# Editing a minibinder against a Rhizobiaceae methyltransferase family protein

The target was a protein-L-isoaspartate O-methyltransferase family protein from Rhizobiaceae, possibly a single domain of it.

Target sequence: MTDLINVGSGDVVLEIGTGSGYQAAVLSPIATKVYSIEIIPDLGKRAAARLAEFRFDNVEVKVGDGYHGWPAHAPFDGIVVTAAASHIPPPLIEQLAKGGRMVVPVGGPFGTQVEKRGDGSITTRQLLPVSFVPLRGGRTR

Starting minibinder: MDEELYRSLNFARMFILSAKKKGRPVSKLLEIYEYMAEELKESSSPEEIEIIEKALEKIREYVSQ

Computed backbone of the complex, before any changes:
Amino acid sequence: MTDLINVGSGDVVLEIGTGSGYQAAVLSPIATKVYSIEIIPDLGKRAAARLAEFRFDNVEVKVGDGYHGWPAHAPFDGIVVTAAASHIPPPLIEQLAKGGRMVVPVGGPFGTQVEKRGDGSITTRQLLPVSFVPLRGGRTR
Amino acid sequence: MDEELYRSLNFARMFILSAKKKGRPVSKLLEIYEYMAEELKESSSPEEIEIIEKALEKIREYVSQ
Repeated sequence: MTDLINVGSGDVVLEIGTGSGYQAAVLSPIATKVYSIEIIPDLGKRAAARLAEFRFDNVEVKVGDGYHGWPAHAPFDGIVVTAAASHIPPPLIEQLAKGGRMVVPVGGPFGTQVEKRGDGSITTRQLLPVSFVPLRGGRTR
Repeated sequence: MDEELYRSLNFARMFILSAKKKGRPVSKLLEIYEYMAEELKESSSPEEIEIIEKALEKIREYVSQ
């Protein structure tokens, strides 16, 4: 089994699209720090409040446009993009650390994994449904 | 069914499997998984609830190994 973003206890992660905060909560016990950006103000505020209530103290939520990432805290060892995207945003590639991985919803229903190698080059891999537990998203109608 | 929550549940499951394989503690991730599974049931059909409950049984069994 291959880790989607290969994040461990020493790593800093960026999430684009906080939503209700569930993904950030999952990342919190795995990473040293989670930065999360939500473009919808009320949604971002509620997510931040929920994360604080459950004491996910290593998660910081910002309301804003995630296209440009969060340069002040770059580079990131892992990036998770959950918002719709037509392409891989170049600023996120730039902010990805060498050896880091990013998952973006580009190139199919399950998205693409991007890896930045030690020399700065980028490799991509299309994600497959067999990698997930099939509740609903792993079956076709 | 709440699609965001469903996706997050799947990610949580993958991290639990990875942590267990590496011999790392899974109790916090399992706690989060169980909470999200209960929340997902609130927007799920009876058939979907049965699937969620079976997934809960399987992950608990795996973790206890």

Every structure and effect on binding described here came from computation, not experiment.

## Candidate 1: Arg24→Lys

The predicted interaction with the target was essentially unaffected by Arg24→Lys. In this binder loop, arginine had no steady partner, and lysine only grazed target Gly8 and Ser9. The starting sequence remained the working design.

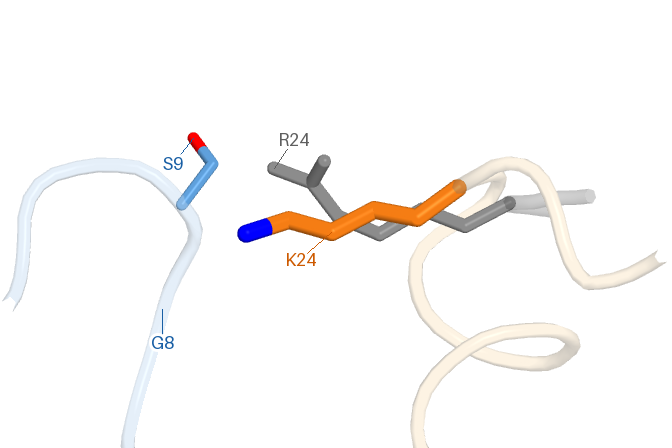
Arg24→Lys near target Gly8 and Ser9, with the old side chain gray, the new one orange and target residues blue. Each close-up shows one of several predicted models, with close polar atoms joined by dashes; the text goes by what most predictions agree on, which may be fewer bonds.

## Candidate 2: Glu4→Asn/Phe11→Tyr

The Glu4→Asn/Phe11→Tyr variant was predicted to outperform the working design, and replaced it. In the first helix, Asn4 gave up glutamate's hydrogen bonds to target Ser20. Tyr11 kept phenylalanine's packing on target Leu4 and Phe132, and exchanged Gln23 for Val80, Thr82 and Val103, a largely nonpolar setting suited to a ring. Binder Arg7 also gained contacts with target Thr82 and Pro105. This comparison could not divide the credit between the edits.

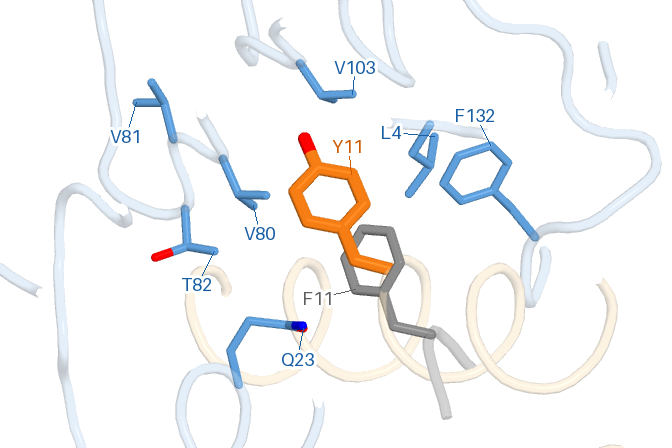
Phe11→Tyr among target Leu4, Val80, Thr82, Val103 and Phe132.

## Candidate 3: Asn10→Val

Taken on its own, Asn10→Val appeared to disfavor modelled binding and was dropped. This first-helix asparagine had hydrogen-bonded to the backbone of target Val133, which valine's side chain cannot do. New packing on target Phe110 apparently did not compensate.

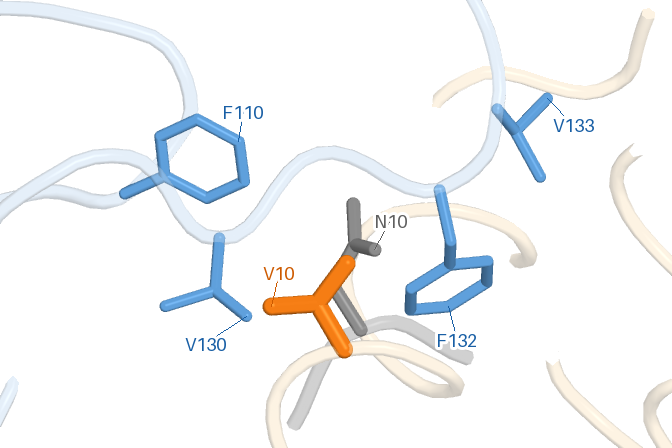
Asn10→Val beside target Phe110, Phe132 and Val133.

## Candidate 4: Ser8→Gln

With Ser8→Gln, predicted binding came out about equal to that of the working design, which stayed unchanged. Serine had only brushed target Gln23 and Thr82 from the first helix. The longer glutamine packed against both and hydrogen-bonded to target Thr82 and the Gly17 backbone. Those bonds may merely have repaid the cost of taking a polar group out of water.

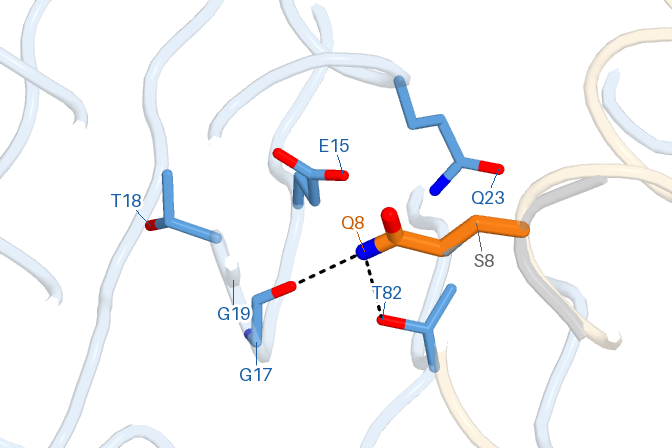
Ser8→Gln near target Gly17, Gln23 and Thr82.

## Candidate 5: Tyr11→Phe/Ile32→Val

Under Tyr11→Phe/Ile32→Val, the computed interaction suffered greatly, and the pair was discarded. It removed the hydroxyl at binder position 11 and shortened a second-helix side chain that had rested on target Tyr22, Ala25, Val26 and Phe56. The variant could not be placed reliably on the target, leaving its contacts unknown.

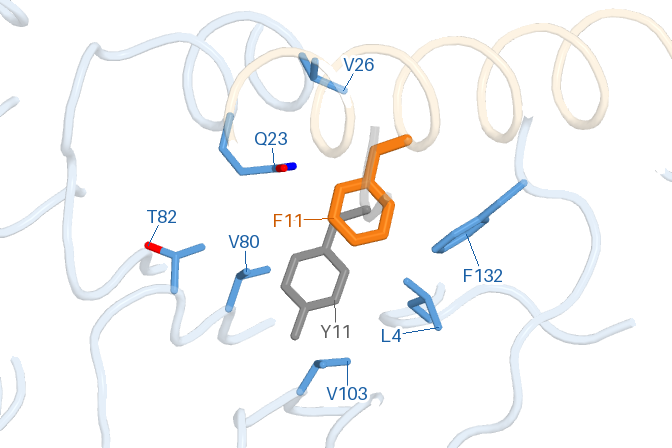
Tyr11→Phe with target Leu4, Val80, Val103 and Phe132.

## Candidate 6: Lys21→Arg

Lys21→Arg was expected to bind better than the working design and was carried forward. Lysine, late in the first helix, had found no lasting partner. Arginine formed a salt bridge with target Asp3 and a hydrogen bond to the backbone of target Met1. Since the charge was unchanged, its longer reach and broad guanidinium group probably made the difference.

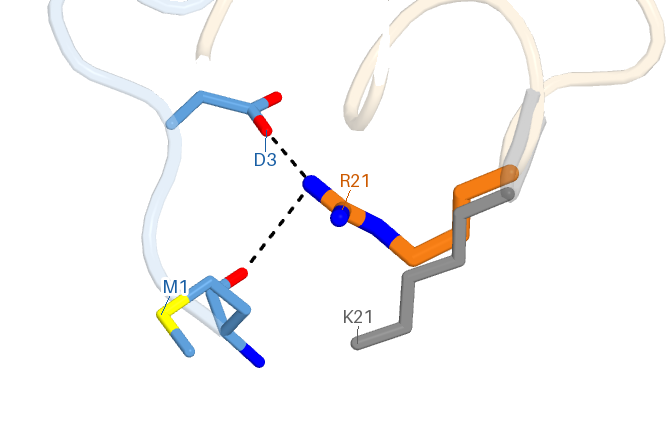
Lys21→Arg beside target Met1 and Asp3.

## Candidate 7: Ser8→Gln/Glu39→Asp

Taken together, Ser8→Gln/Glu39→Asp appeared neutral for predicted binding, and the pair was not kept. Gln8 again reached the backbone of target Gly17. In the second helix, Asp39 preserved glutamate's hydrogen bond and packing with target Tyr22, suggesting that either acid could serve.

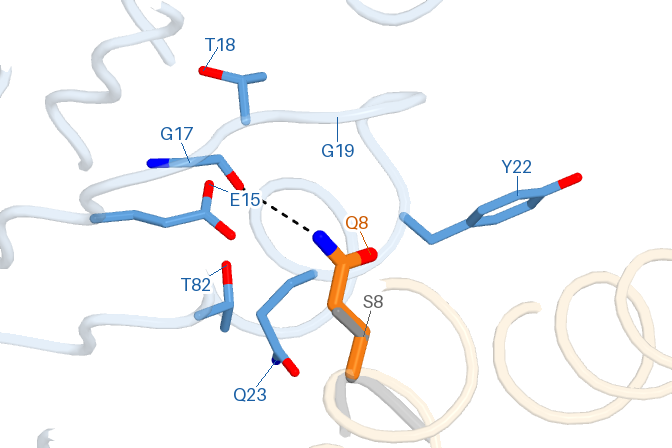
Ser8→Gln with target Gly17, Tyr22, Gln23 and Thr82.

## Candidate 8: Tyr11→Leu/Lys28→Arg

With Tyr11→Leu/Lys28→Arg, computed binding came out far weaker, so the working design stood. Leu11 only skimmed the pocket where tyrosine had packed, and lost target Phe132. Arg28, in the second helix, stayed against target Phe56 and added a hydrogen bond to the Phe54 backbone. An underfilled pocket was the likelier cause, although neither edit was isolated.

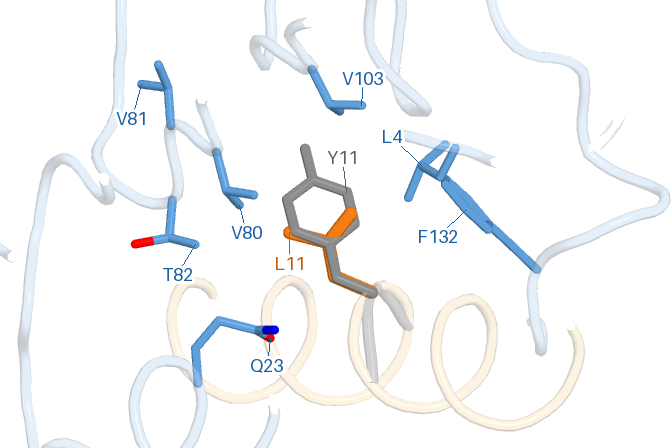
Tyr11→Leu among target Leu4, Val80, Val103 and Phe132.

## Candidate 9: Arg13→Lys/Lys22→Thr

For Arg13→Lys/Lys22→Thr, the modelled interaction suffered badly, and both first-helix edits were dropped. Lys13 packed more closely on target Val133 than arginine had, but the short, neutral Thr22 lost lysine's salt bridge with target Asp3. That missing charge pair plausibly contributed.

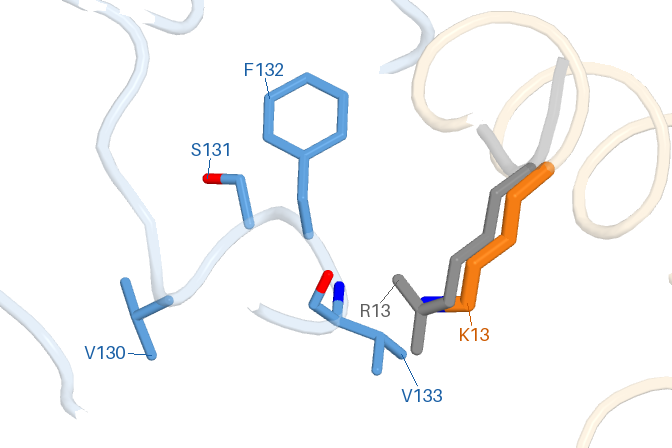
Arg13→Lys near target Ser131, Phe132 and Val133.

## Candidate 10: Leu29→Val

Leu29→Val left the working design as much the better predicted binder and was rejected. From the second helix, leucine had covered target Val26, Pro29 and Ile30, whereas valine no longer reached Ile30. Valine is shorter and branches at its beta carbon, which helices tolerate less well, and either property could have mattered.

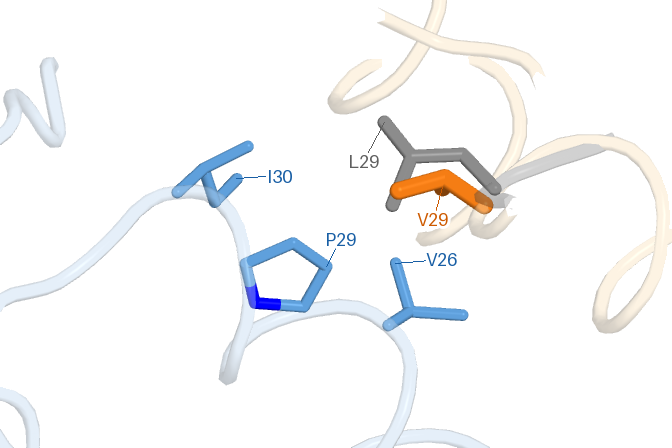
Leu29→Val beside target Val26, Pro29 and Ile30.

## Candidate 11: Ser8→Gln/Arg21→Trp

As a pair, Ser8→Gln/Arg21→Trp appeared to disfavor computed binding and was set aside. Gln8 made its familiar contacts, while the uncharged Trp21 lost arginine's links to target Met1 and Asp3. Because Ser8→Gln had been neutral earlier, suspicion fell on the tryptophan.

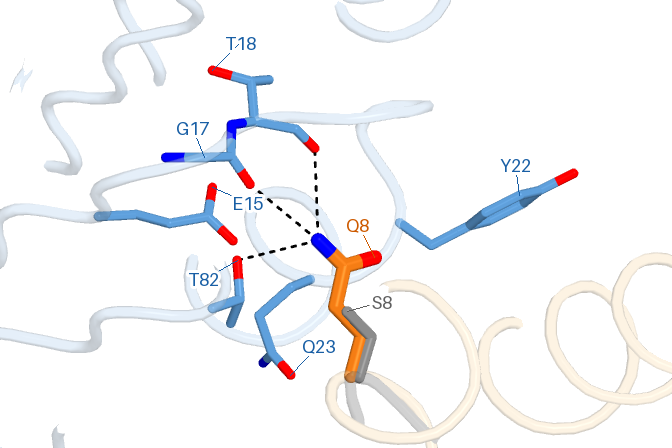
Ser8→Gln beside target Gly17, Gln23 and Thr82.

## Candidate 12: Leu5→Val/Leu29→Ile

With Leu5→Val/Leu29→Ile, predicted binding came out far weaker, and neither edit was retained. Binder Leu5 had only lightly touched target Tyr22, while Leu29 had packed on the patch around target Pro29. No trustworthy bound arrangement emerged. Both edits put beta-branched residues into helices, a possible explanation that contacts could not confirm.

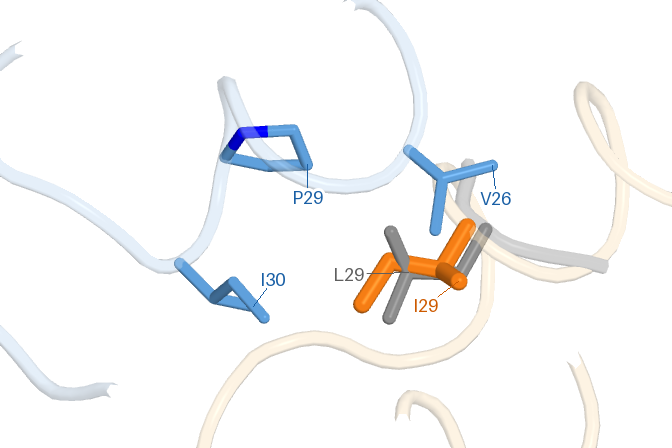
Leu29→Ile with target Val26, Pro29 and Ile30.

## Candidate 13: Tyr11→Phe

With Tyr11→Phe alone, the predicted interaction suffered greatly, so tyrosine stayed. Phenylalanine still packed on target Leu4, Val80, Thr82 and Val103, but lost Phe132, and binder Asn10 and Phe15 also lost some packing. This isolated the hydroxyl as important, perhaps for seating the ring and its neighbours. It also suggested that tyrosine had contributed to the gain in candidate 2.

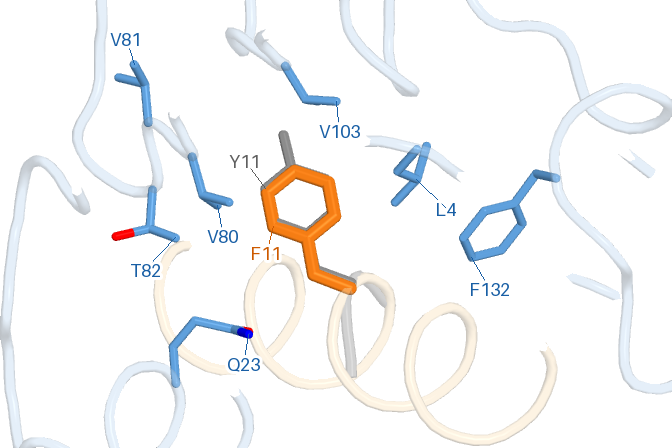
Tyr11→Phe among target Leu4, Val80, Thr82, Val103 and Phe132.

## Candidate 14: Asn4→Tyr/Phe15→Val

Against Asn4→Tyr/Phe15→Val, the working design remained by far the better modelled binder and was kept. From the first helix, Phe15 had spanned target Leu4, Ile5, Gln23, Val26, Leu27 and Ile30, of which valine retained only Val26 and Ile30. Tyr4 found packing on target Gly17 and Gly19. The lost hydrophobic coverage probably dominated, though the edits were not separated.

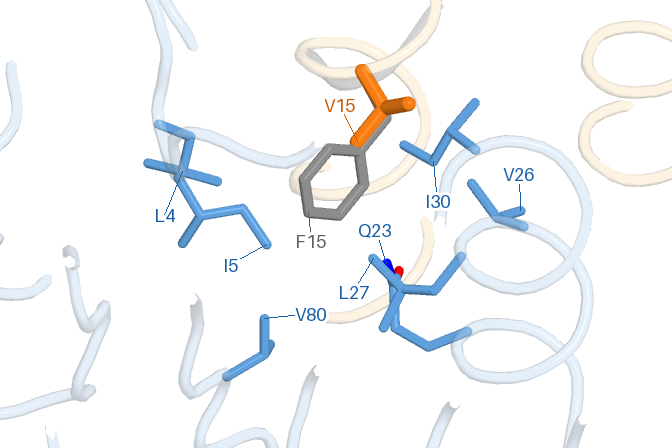
Phe15→Val among target Leu4, Ile5, Val26, Leu27 and Ile30.

## Candidate 15: Tyr33→Arg/Glu47→Leu

Together, Tyr33→Arg/Glu47→Leu appeared to disfavor predicted binding strongly, and both were dropped. Tyr33 in the second helix had scarcely met target Val133, and Glu47 in the third had no steady target partner. The variant gave no dependable complex, and the earlier contacts did not explain the loss.

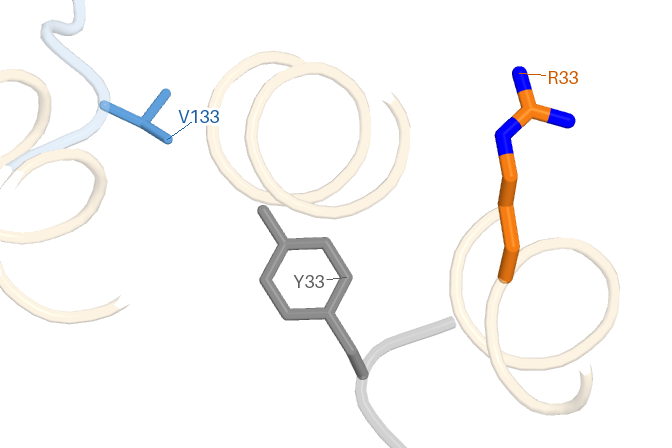
Tyr33→Arg near target Val133, with the variant laid onto the earlier design's pose.

## Candidate 16: Leu29→Met/Glu39→Asp

With Leu29→Met/Glu39→Asp, computed binding came out stronger, and both edits entered the working design. Met29 packed on target Pro29 and Ile30 but not Val26, while Asp39 still held target Tyr22. Elsewhere, binder Tyr11 gained a hydrogen bond to the backbone of target Phe110, and binder Phe15 traded target Ile30 for Val80. Flexible, unbranched methionine may have let the interface settle differently, but it was never tested alone.

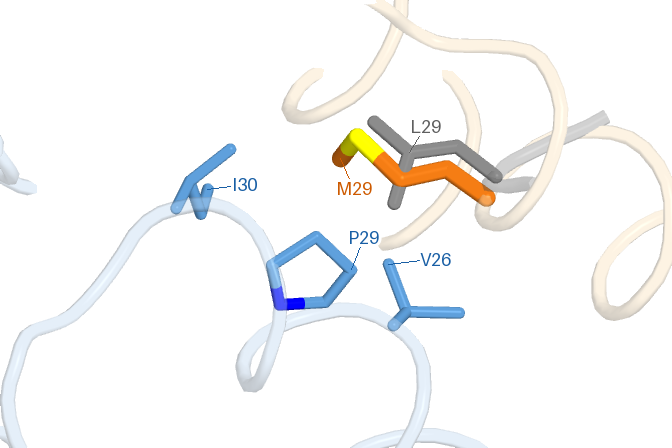
Leu29→Met beside target Val26, Pro29 and Ile30.

## Candidate 17: Ser8→Asn/Tyr35→Met

Under Ser8→Asn/Tyr35→Met, the modelled interaction benefited, and this became the working design. Asn8 kept a backbone hydrogen bond to target Gln23 and added packing on Thr82. In the second helix, Met35 lay against target Tyr22, which the old ring had only grazed. Binder Arg7 and Asn10 also gained packing on target Phe110, while contacts with target Leu135 were lost. Either edit, or both, could have been responsible.

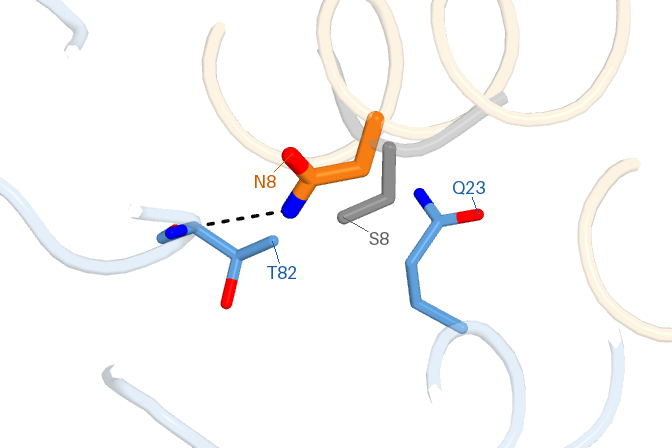
Ser8→Asn beside target Gln23 and Thr82.

## Candidate 18: Tyr6→Ala/Arg21→Lys

The Tyr6→Ala/Arg21→Lys variant was predicted to fall short of the working design and was not adopted. In the first helix, Ala6 lost the ring's packing on target Phe110. Lys21 gave up the salt bridge to target Asp3 and hardly reached target Met1. That agreed with candidate 6, but left the cost of alanine uncertain.

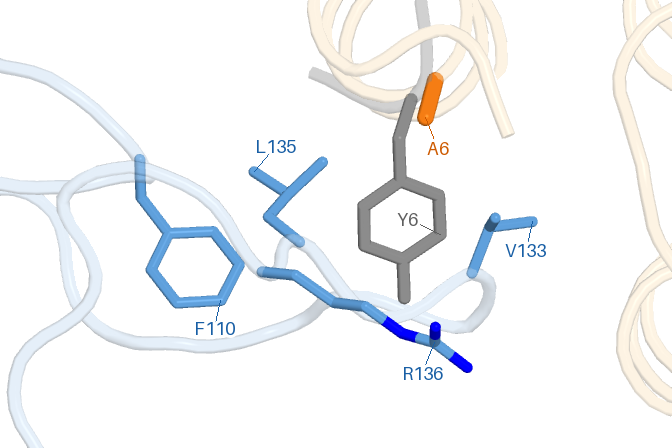
Tyr6→Ala near target Phe110, Val133 and Leu135.

## Candidate 19: Phe15→Arg/Arg24→Asn

In combination, Phe15→Arg/Arg24→Asn appeared to disfavor computed binding severely, and the working design stood. The first edit put a charge where phenylalanine had met a mostly hydrophobic surface. The second removed an arginine that by now packed on target Ser9 and Ile30 and hydrogen-bonded to the Ile30 backbone. Either could have hurt, and no reliable placement was available to inspect.

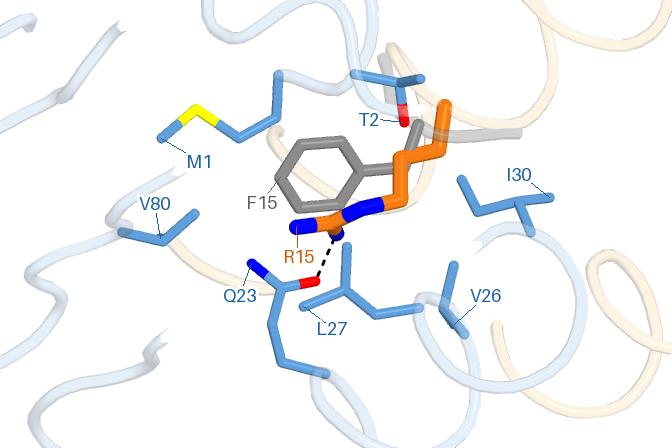
Phe15→Arg with target Val26, Leu27, Ile30 and Val80.

## The resulting design

The best design overall was candidate 17, carrying Glu4→Asn/Ser8→Asn/Phe11→Tyr/Lys21→Arg/Leu29→Met/Tyr35→Met/Glu39→Asp. It was predicted to bind far better than the start, with a confidently modelled interface.

Final sequence: MDENLYRNLNYARMFILSAKRKGRPVSKMLEIYEMMAEDLKESSSPEEIEIIEKALEKIREYVSQ

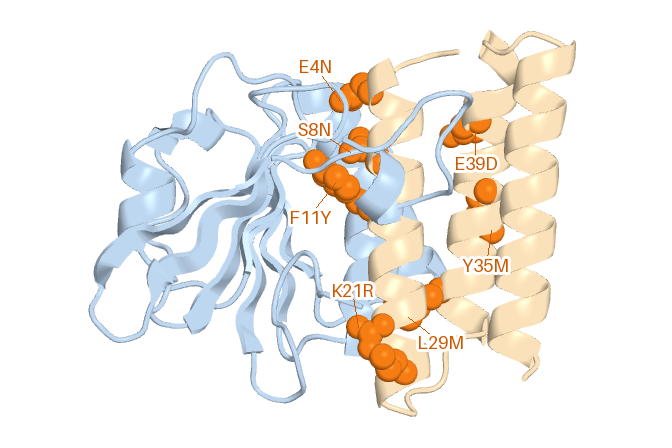
The final complex, with the target pale blue, the binder pale orange and side chains that differ from the start as orange spheres.

## What the predictions favored for this target

The predictions favored an aromatic centre on the binder's first helix. Position 11 called for tyrosine, packed against target Leu4, Val103 and Phe132 and hydrogen-bonded to the Phe110 backbone. Phenylalanine at binder position 15 covered the hydrophobic surface around target Val26 and Leu27.

Around that centre, they favored asparagine over valine at binder position 10, and arginine at 21 with lysine at 22 to pair with target Asp3. On the second helix, they favored nonpolar side chains: Met29 against target Pro29 and Ile30, and Ile32 and Met35 against target Tyr22. Support for these, and for binder Asn8, Phe15 and Lys22, rested on paired edits.

The predictions argued against removing the hydroxyl or ring at binder position 11, shrinking or charging 15, neutralizing 21 or 22, and placing beta-branched residues at 29. Extra hydrogen bonds alone, as with glutamine at position 8, brought no predicted gain.